# Interface edits in a minibinder against a response regulatory domain protein

The target is a response regulatory domain-containing protein from Sphingomonadales.

Target sequence: MSCDYDGRGADGVMADSKGREREGMAEGKSILVVEDEAMIGMMLEDYLETLGYRLHGIAMSVDDACDQARQGGFDAALIDCNLQGEKSWPVADILAERGVPFVFATGGMADDLPQQHASRPTLAKPFTIGAVERALGKVLAAG

Starting binder sequence: LYEELRRELIRRLKASDLDEYERKEFIKRFDTLEVAFEEIAGASPEERERRYTRFRDKVYEYFEKWKEEYKERKKKKHFFFQ

Co-folded model of the target and the binder:
Amino acid sequence: MSCDYDGRGADGVMADSKGREREGMAEGKSILVVEDEAMIGMMLEDYLETLGYRLHGIAMSVDDACDQARQGGFDAALIDCNLQGEKSWPVADILAERGVPFVFATGGMADDLPQQHASRPTLAKPFTIGAVERALGKVLAAG
Amino acid sequence: LYEELRRELIRRLKASDLDEYERKEFIKRFDTLEVAFEEIAGASPEERERRYTRFRDKVYEYFEKWKEEYKERKKKKHFFFQ
């Protein structure tokens, strides 16, 4: 008798599927995490999976992160400003040179970025899944 | 979820060879996960169980690694002060 909401189910009729292409492109995007605190890395892995991203990997040192940034193969990065007492600016420089979008994660004031990265988005720790979603969505949309 | 795991970790920290500074440092780092556990608590029951189990298992793995690294540092300090 009634199939009313079936016709409204927006089933395969969604010509907006082209608008939904953004949905498919966002889902499955891979993210490099550069973070030396294991528990924060665990949190980011959980957040990324929940949001529909893939974790490319977690780099825990500047040298490893630079190596991974040079290799590429990911769509964006979330990088801690400090890795075991070193600044992650060399990682950011490589990502910028390669045109890979990224977000800084900071443990304090977000205003210590070097001038070449002063306009990059930042996330203050501890950050929520919503903040991560907004930051990654923003940088991926701009790219 | 968070408070239960935190109590268990404190119990395990007290039973370990870690000194007071190391125990406080471990808990301080664990406490950065509170926000994530709050968000997990708001998930569906199935997602909550899966995410919590994964977090818990990784935290225990990290705790074992922390204890092992401390033992190596403790051996070096012991030789120095002999």
């Amino acid at each position: 008798m009634s199939c009313d909401y079936d016709g409204r189910g927006a089933d395969g009729v969604m010509a907006d599927s082209k608008g939904r292409e953004r949905e498919g492109m966002a889902e499955g995007k891979s993210i490099l995490v550069v973070e030396d605190e294991a528990m924060i890395g665990m949190m980011l892995e959980d957040y990324l999976e929940t949001l529909g991203y893939r974790l490319h990997g977690i780099a825990m040192s500047v040298d490893d992160a630079c190596d991974q940034a040079r290799q590429g193969g990911f769509d964006a990065a979330l990088i801690d400003c400090n890795l075991q007492g070193e600044k992650s600016w060399p990682v950011a420089d490589i990502l910028a040179e390669r045109g890979v979008p990224f977000v800084f994660a900071t443990g304090g004031m977000a205003d210590d970025l070097p001038q070449q990265h002063a306009s990059r988005p930042t996330l203050a720790k501890p950050f929520t899944i919503g903040a991560v979603e907004r930051a990654l969505g923003k940088v991926l949309a701009a790219g | 979820l968070y408070e239960e795991l935190r109590r268990e970790l404190i119990r395990r920290l007290k039973a370990s060879d870690l000194d007071e500074y190391e125990r406080k440092e471990f808990i301080k780092r664990f406490d950065t996960l509170e926000v994530a556990f709050e968000e997990i608590a708001g998930a569906s029951p199935e997602e909550r169980e899966r995410r919590y189990t994964r977090f818990r298992d990784k935290v225990y793995e990290y705790f074992e690694k922390w204890k092992e690294e401390y033992k190596e540092r403790k051996k070096k300090k012991h030789f120095f002060f002999q």

All structures and binding effects described here are computational estimates that only experiments could confirm.

1. The first edit, V59F, is in binder helix 3, where Val59 only grazes target Met39 and Met42. The result is a predicted loss against the starting design, which remains the parent. Phe59 rests against both methionines, so the added contact does not help, perhaps because the ring is too bulky for this site.

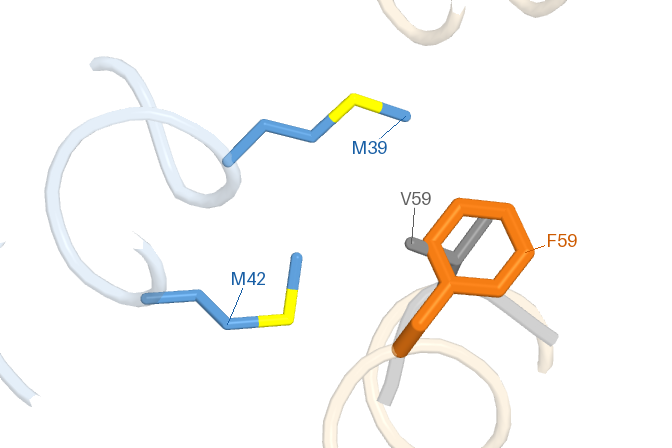
V59F, with the old side chain in gray, the new one in orange, and target Met39 and Met42 in blue. Throughout, dashed lines are the polar contacts of just the one model drawn; the discussion ignores those that don't recur across predictions.

2. Y62H replaces a helix 3 tyrosine that lies against target Ala38, Met39 and Met42. Predicted affinity increases, and the edit is carried forward. His62 meets the same three residues, while binder Glu39 loses contacts with target Tyr47, Thr128 and Ile129. The smaller ring may fit more comfortably, but the contacts do not explain the gain.

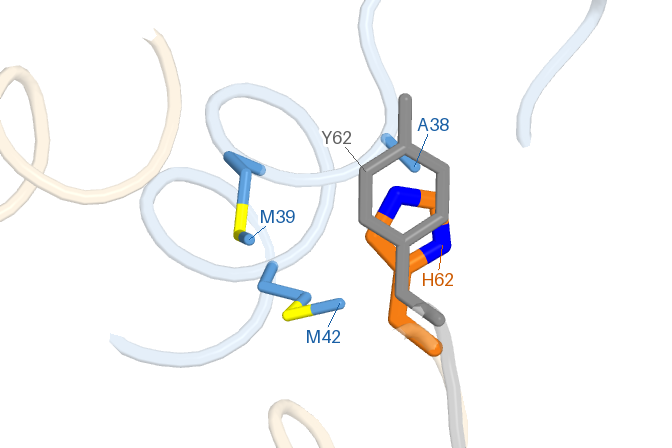
Y62H beside target Ala38, Met39 and Met42.

3. A36P alters a helix 2 alanine nestled against target Met43 and Tyr47. Computed binding goes down sharply. The variant cannot be placed reliably on the target, probably because proline, which lacks a backbone amide hydrogen, disrupts the helix at the interface.

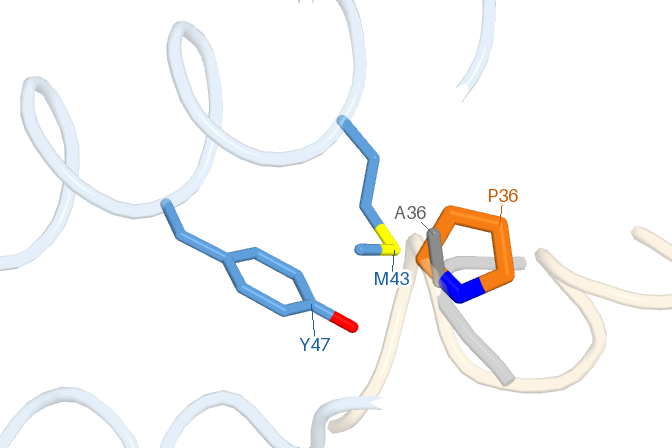
A36P with target Met43 and Tyr47.

4. In helix 2, T32L changes a threonine that only brushes target Met39, Ile40 and Met43. The variant comes out ahead in the prediction and becomes the parent. Leu32 packs against target Glu37 and Ile40, suggesting that a longer nonpolar side chain fills space that threonine leaves open. Elsewhere, binder Glu39 loses its packing with target Tyr47, and binder Arg54 its salt bridge to target Glu45.

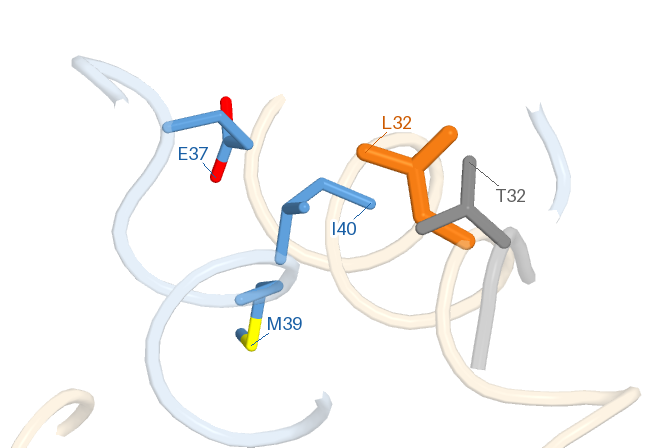
T32L near target Glu37, Met39 and Ile40.

5. This round combines R29N in helix 2 with R51Y in helix 3. Arg29 forms a salt bridge with target Glu37, while Arg51 forms one with target Asp46 and hydrogen-bonds to target Thr50. The pair brings a large predicted loss. Asn29 lies against target Met39, Tyr51 scarcely reaches Thr50, and binder Arg54 trades its bridge to target Glu49 for a hydrogen bond to Thr50. The lost charge pairs are a likely cause, though neither edit can be singled out.

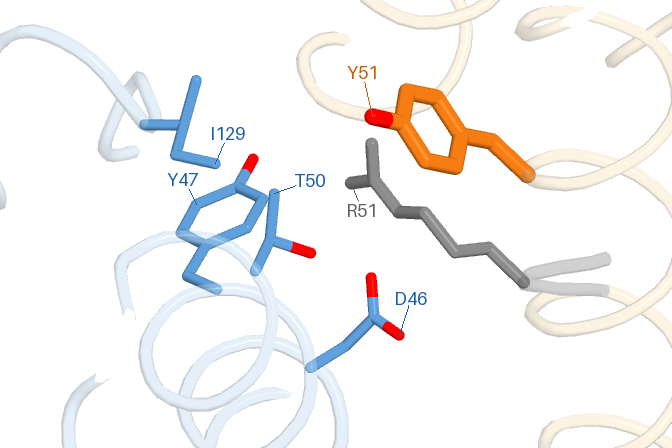
R51Y among target Asp46, Tyr47, Thr50 and Ile129.

6. R54K exchanges a helix 3 arginine that pairs with target Glu49. Predicted affinity is essentially unchanged, and the parent keeps arginine. Lys54 bridges to both Glu45 and Glu49 of the target, which suggests that either positive side chain serves and a second bridge adds little.

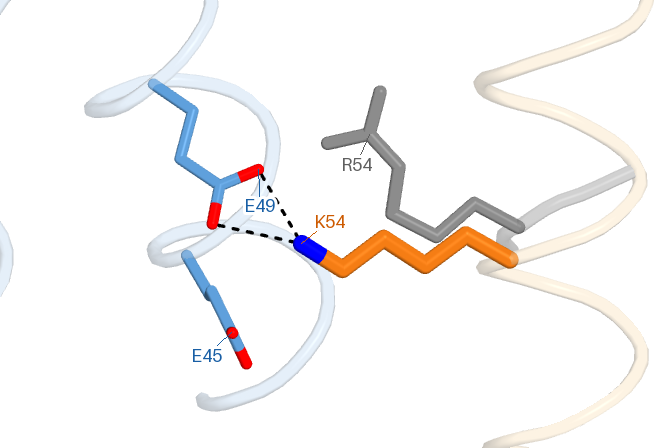
R54K with target Glu45 and Glu49.

7. F30V shrinks a helix 2 residue that has only marginal contact with target Met39 in the parent. The edit is predicted to impair binding. Val30 touches Met39 just as lightly, so the contacts offer no explanation; the ring may help support the binder's own fold.

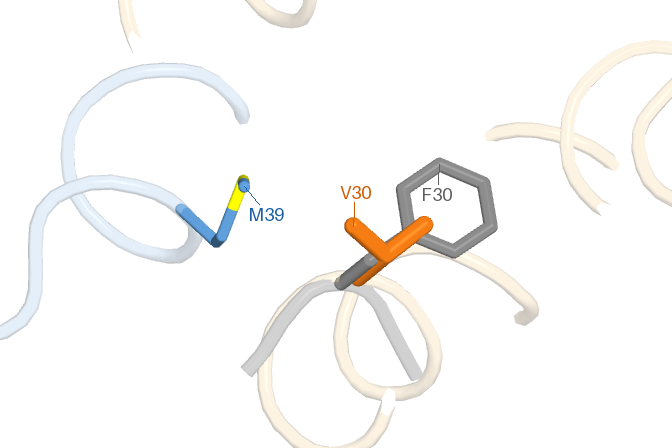
F30V next to target Met39.

8. One helical turn away, F26R replaces a phenylalanine resting on target Met39. Predicted affinity decreases steeply. Arg26 makes no lasting contact with the target, consistent with a flexible, charged side chain being a poor partner for nonpolar methionine.

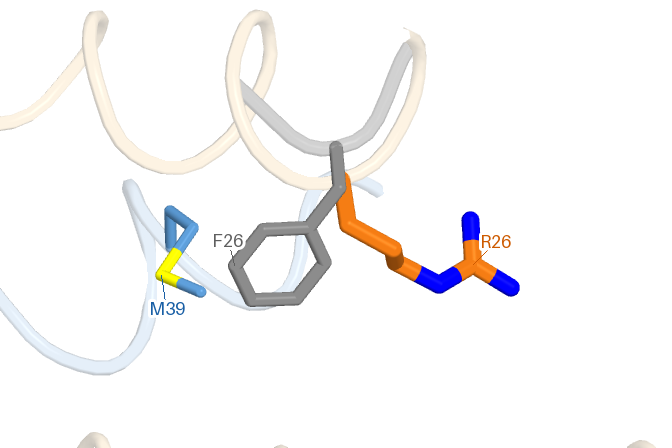
F26R next to target Met39.

9. E39L changes a helix 2 glutamate that, in the current parent, hydrogen-bonds to target Tyr47 and the Ile129 backbone and lies against target Thr128 and Ile129. The variant comes out far behind in the prediction, with no dependable bound arrangement. Leucine's side chain can form neither hydrogen bond, so the edit probably removes a polar anchor.

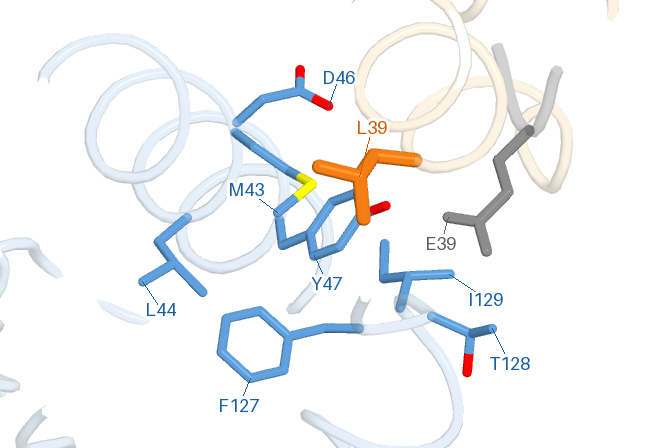
E39L overlaid on the parent's pose, with target residues including Tyr47, Thr128 and Ile129.

10. R29E and I40L both fall in helix 2, where Arg29 pairs with target Glu37 and binder Ile40 skims target Asp46. Computed binding goes down. Glu29 hydrogen-bonds to the backbone of target Ala38 and Met39 but sits close to the negative Glu37. Leu40 has no persistent contact, and binder Phe30 settles onto Met39. Charge repulsion plausibly outweighs the new contacts, although I40L may also contribute.

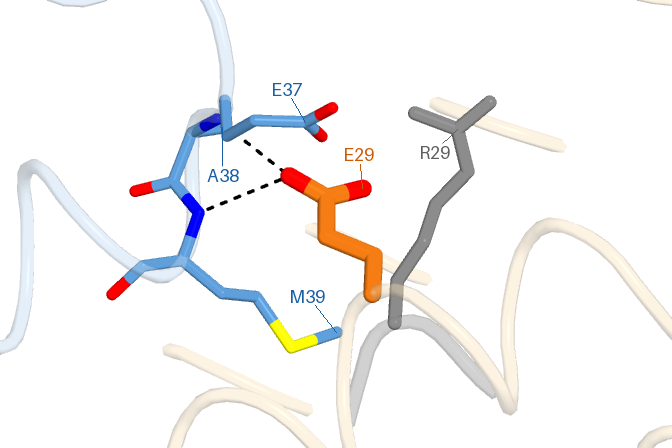
R29E with target Glu37, Ala38 and Met39.

11. V59R replaces the helix 3 valine, which now lightly touches only target Met42. A large predicted loss follows, and the model finds no convincing placement for the binder. Together with round 1, this suggests that the site has little room for a large side chain and may tolerate a charged one even less.

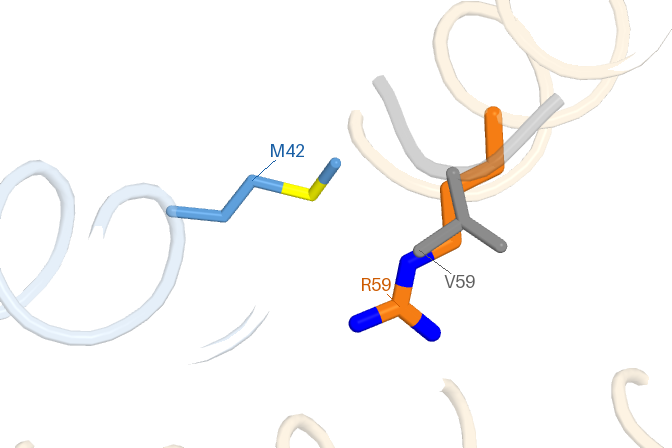
V59R superimposed on the parent's pose beside target Met42.

12. This round pairs V35I in helix 2 with F55L in helix 3. Val35 contacts target Pro126, and Phe55 spans target Met42, Met43 and Asp46. Together the edits are predicted to improve binding, and both enter the parent. Ile35 reaches Thr128 as well as Pro126 in the target loop, Leu55 retains only Met42, and binder Glu39 regains its packing against target Tyr47. Fuller loop contact or less bulk at position 55 could be responsible, but their effects are not separated.

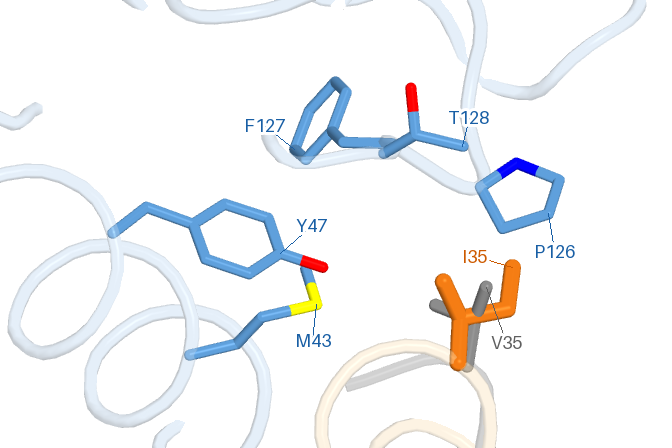
V35I with target Met43, Tyr47, Pro126, Phe127 and Thr128.

13. E46A removes a helix 3 glutamate that has no stable contact with the target. Computed binding stays about level, and the edit is not retained. Ala46 is likewise out of contact, which probably explains the lack of effect.

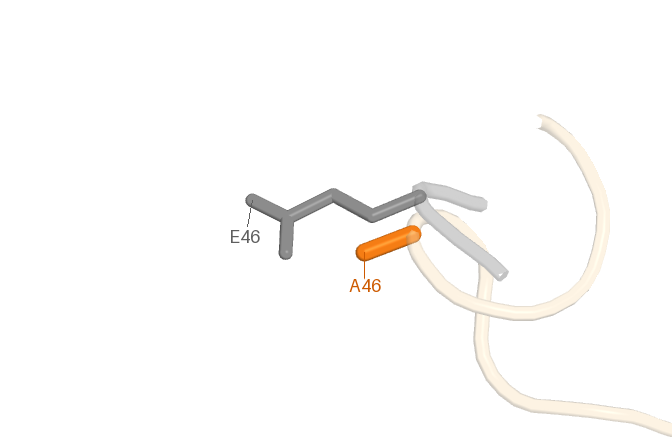
E46A, with no target residue near enough to be shown.

14. A36V is tried together with E46A. Binder Ala36 sits against target Met43 and Tyr47, while binder Glu46 lies outside the interface. The prediction shows no appreciable change, so the parent stands. Val36 keeps both partners and Ala46 gains none, suggesting that position 36 accepts a little more bulk without benefit.

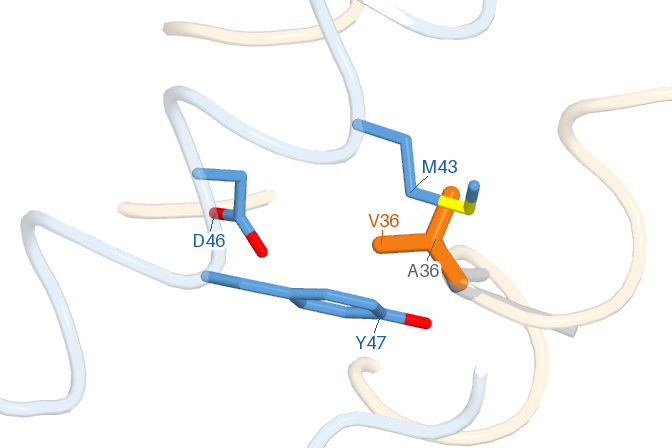
A36V near target Met43, Asp46 and Tyr47.

15. R51S shortens the helix 3 arginine that engages target Asp46 and Thr50. Predicted affinity decreases greatly. Ser51 hydrogen-bonds to Asp46, but this neutral contact apparently cannot replace the salt bridge and the reach to Thr50.

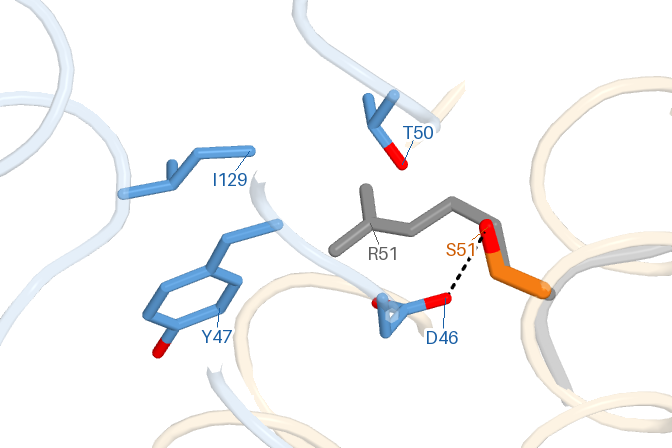
R51S with target Asp46, Tyr47, Thr50 and Ile129.

16. R51F and L55G change two helix 3 residues: Arg51, the partner of target Asp46 and Thr50, and Leu55, which leans on target Met42. The combination is predicted to impair binding severely and yields no trustworthy complex. Phenylalanine cannot supply the charge, and glycine removes packing and tends to loosen helices, so either edit or both may be responsible.

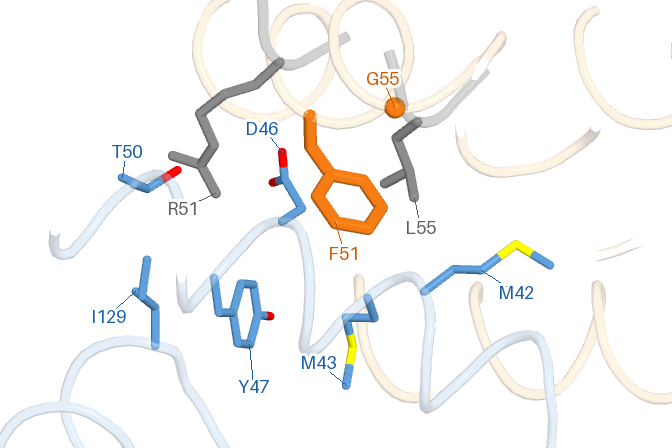
R51F and L55G with target residues including Met42, Asp46 and Thr50.

17. A36V is now made alone, at the helix 2 alanine facing target Met43 and Tyr47. It comes out about even in the prediction and is not adopted. Val36 again contacts both residues, supporting the inference that either small nonpolar side chain fits.

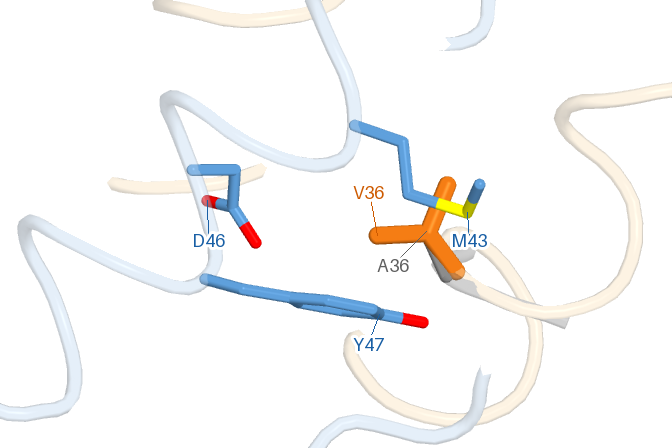
A36V beside target Met43, Asp46 and Tyr47.

18. L33Q replaces a helix 2 leucine lying against target Met39 and Met43. Computed binding goes down substantially, and no well-defined binding mode emerges. Glutamine is similar in size, so the likely problem is placing its polar amide against two nonpolar side chains.

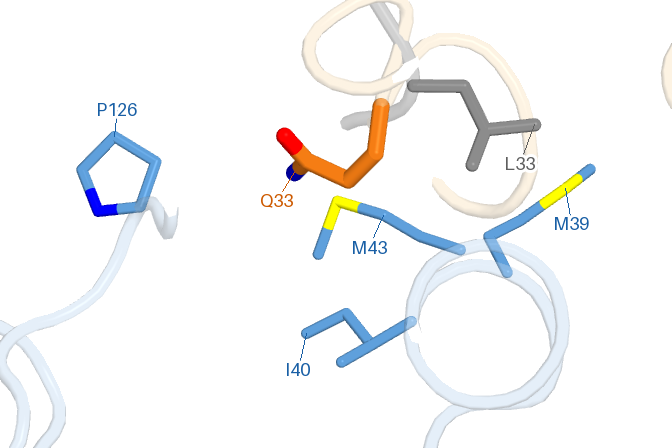
L33Q overlaid on the parent's pose, with target Met39, Ile40, Met43 and Pro126.

19. R51N substitutes asparagine for the helix 3 arginine linked to target Asp46 and Thr50. The predicted loss is large. Asn51 holds no steady contact, binder Glu39 loses its packing with target Tyr47, and binder Arg29 picks up target Met39. As with serine, the side chain probably lacks the charge and length this site needs.

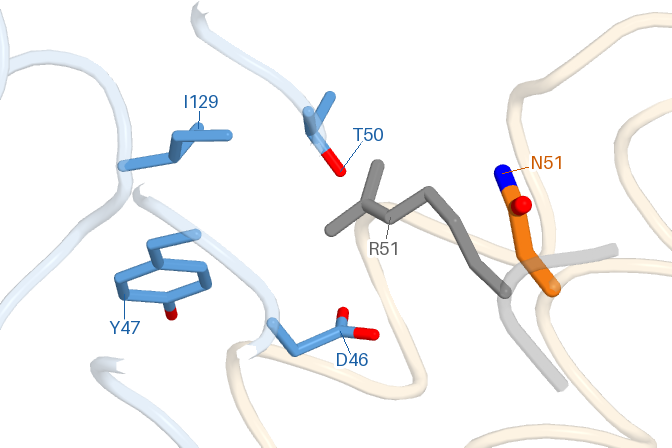
R51N near target Asp46, Tyr47, Thr50 and Ile129.

The best design is the parent from round 12, carrying T32L, V35I, F55L and Y62H. It comes out far ahead of the starting design in the prediction, and its interface is modelled with confidence.

Final binder sequence: LYEELRRELIRRLKASDLDEYERKEFIKRFDLLEIAFEEIAGASPEERERRYTRLRDKVYEHFEKWKEEYKERKKKKHFFFQ

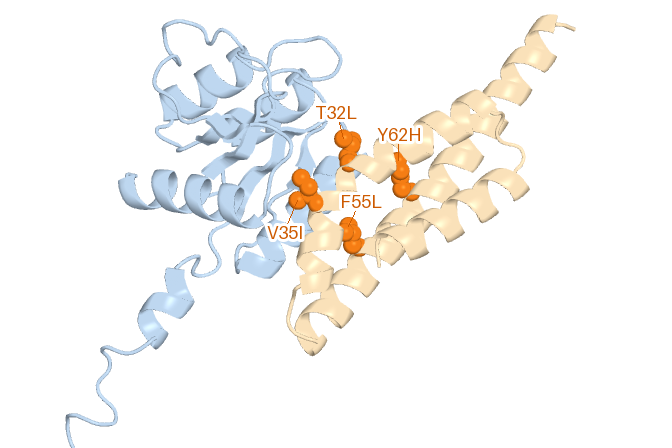
The final complex, with the target in pale blue, the binder in pale orange and side chains that differ from the start as orange spheres.

The predictions favor a binder that covers the target's nonpolar patch of Met39, Ile40, Met42 and Met43 with well-sized, mostly hydrophobic side chains. On the binder, these are Phe26, leucines at 32, 33 and 55, and alanine or valine at 36, with histidine preferred to tyrosine at 62. At the target loop, binder Ile35 covers Pro126 and Thr128, while binder Glu39 supplies hydrogen bonds to the Ile129 backbone and nearby target Tyr47.

Around this patch, the predictions favor positive charges facing the target's acids: binder Arg51 at Asp46, Arg29 at Glu37, and arginine or lysine at position 54 beside Glu49. Binder Lys58 also pairs with target Glu45, though it is never varied. The changes to avoid are polar replacements at binder positions 26 and 33, proline at 36, a nonpolar residue at 39, large side chains at 59, loss of the ring at 30, and loss of the positive charge at 51 and probably 29. Additional contacts alone do not reliably raise predicted affinity.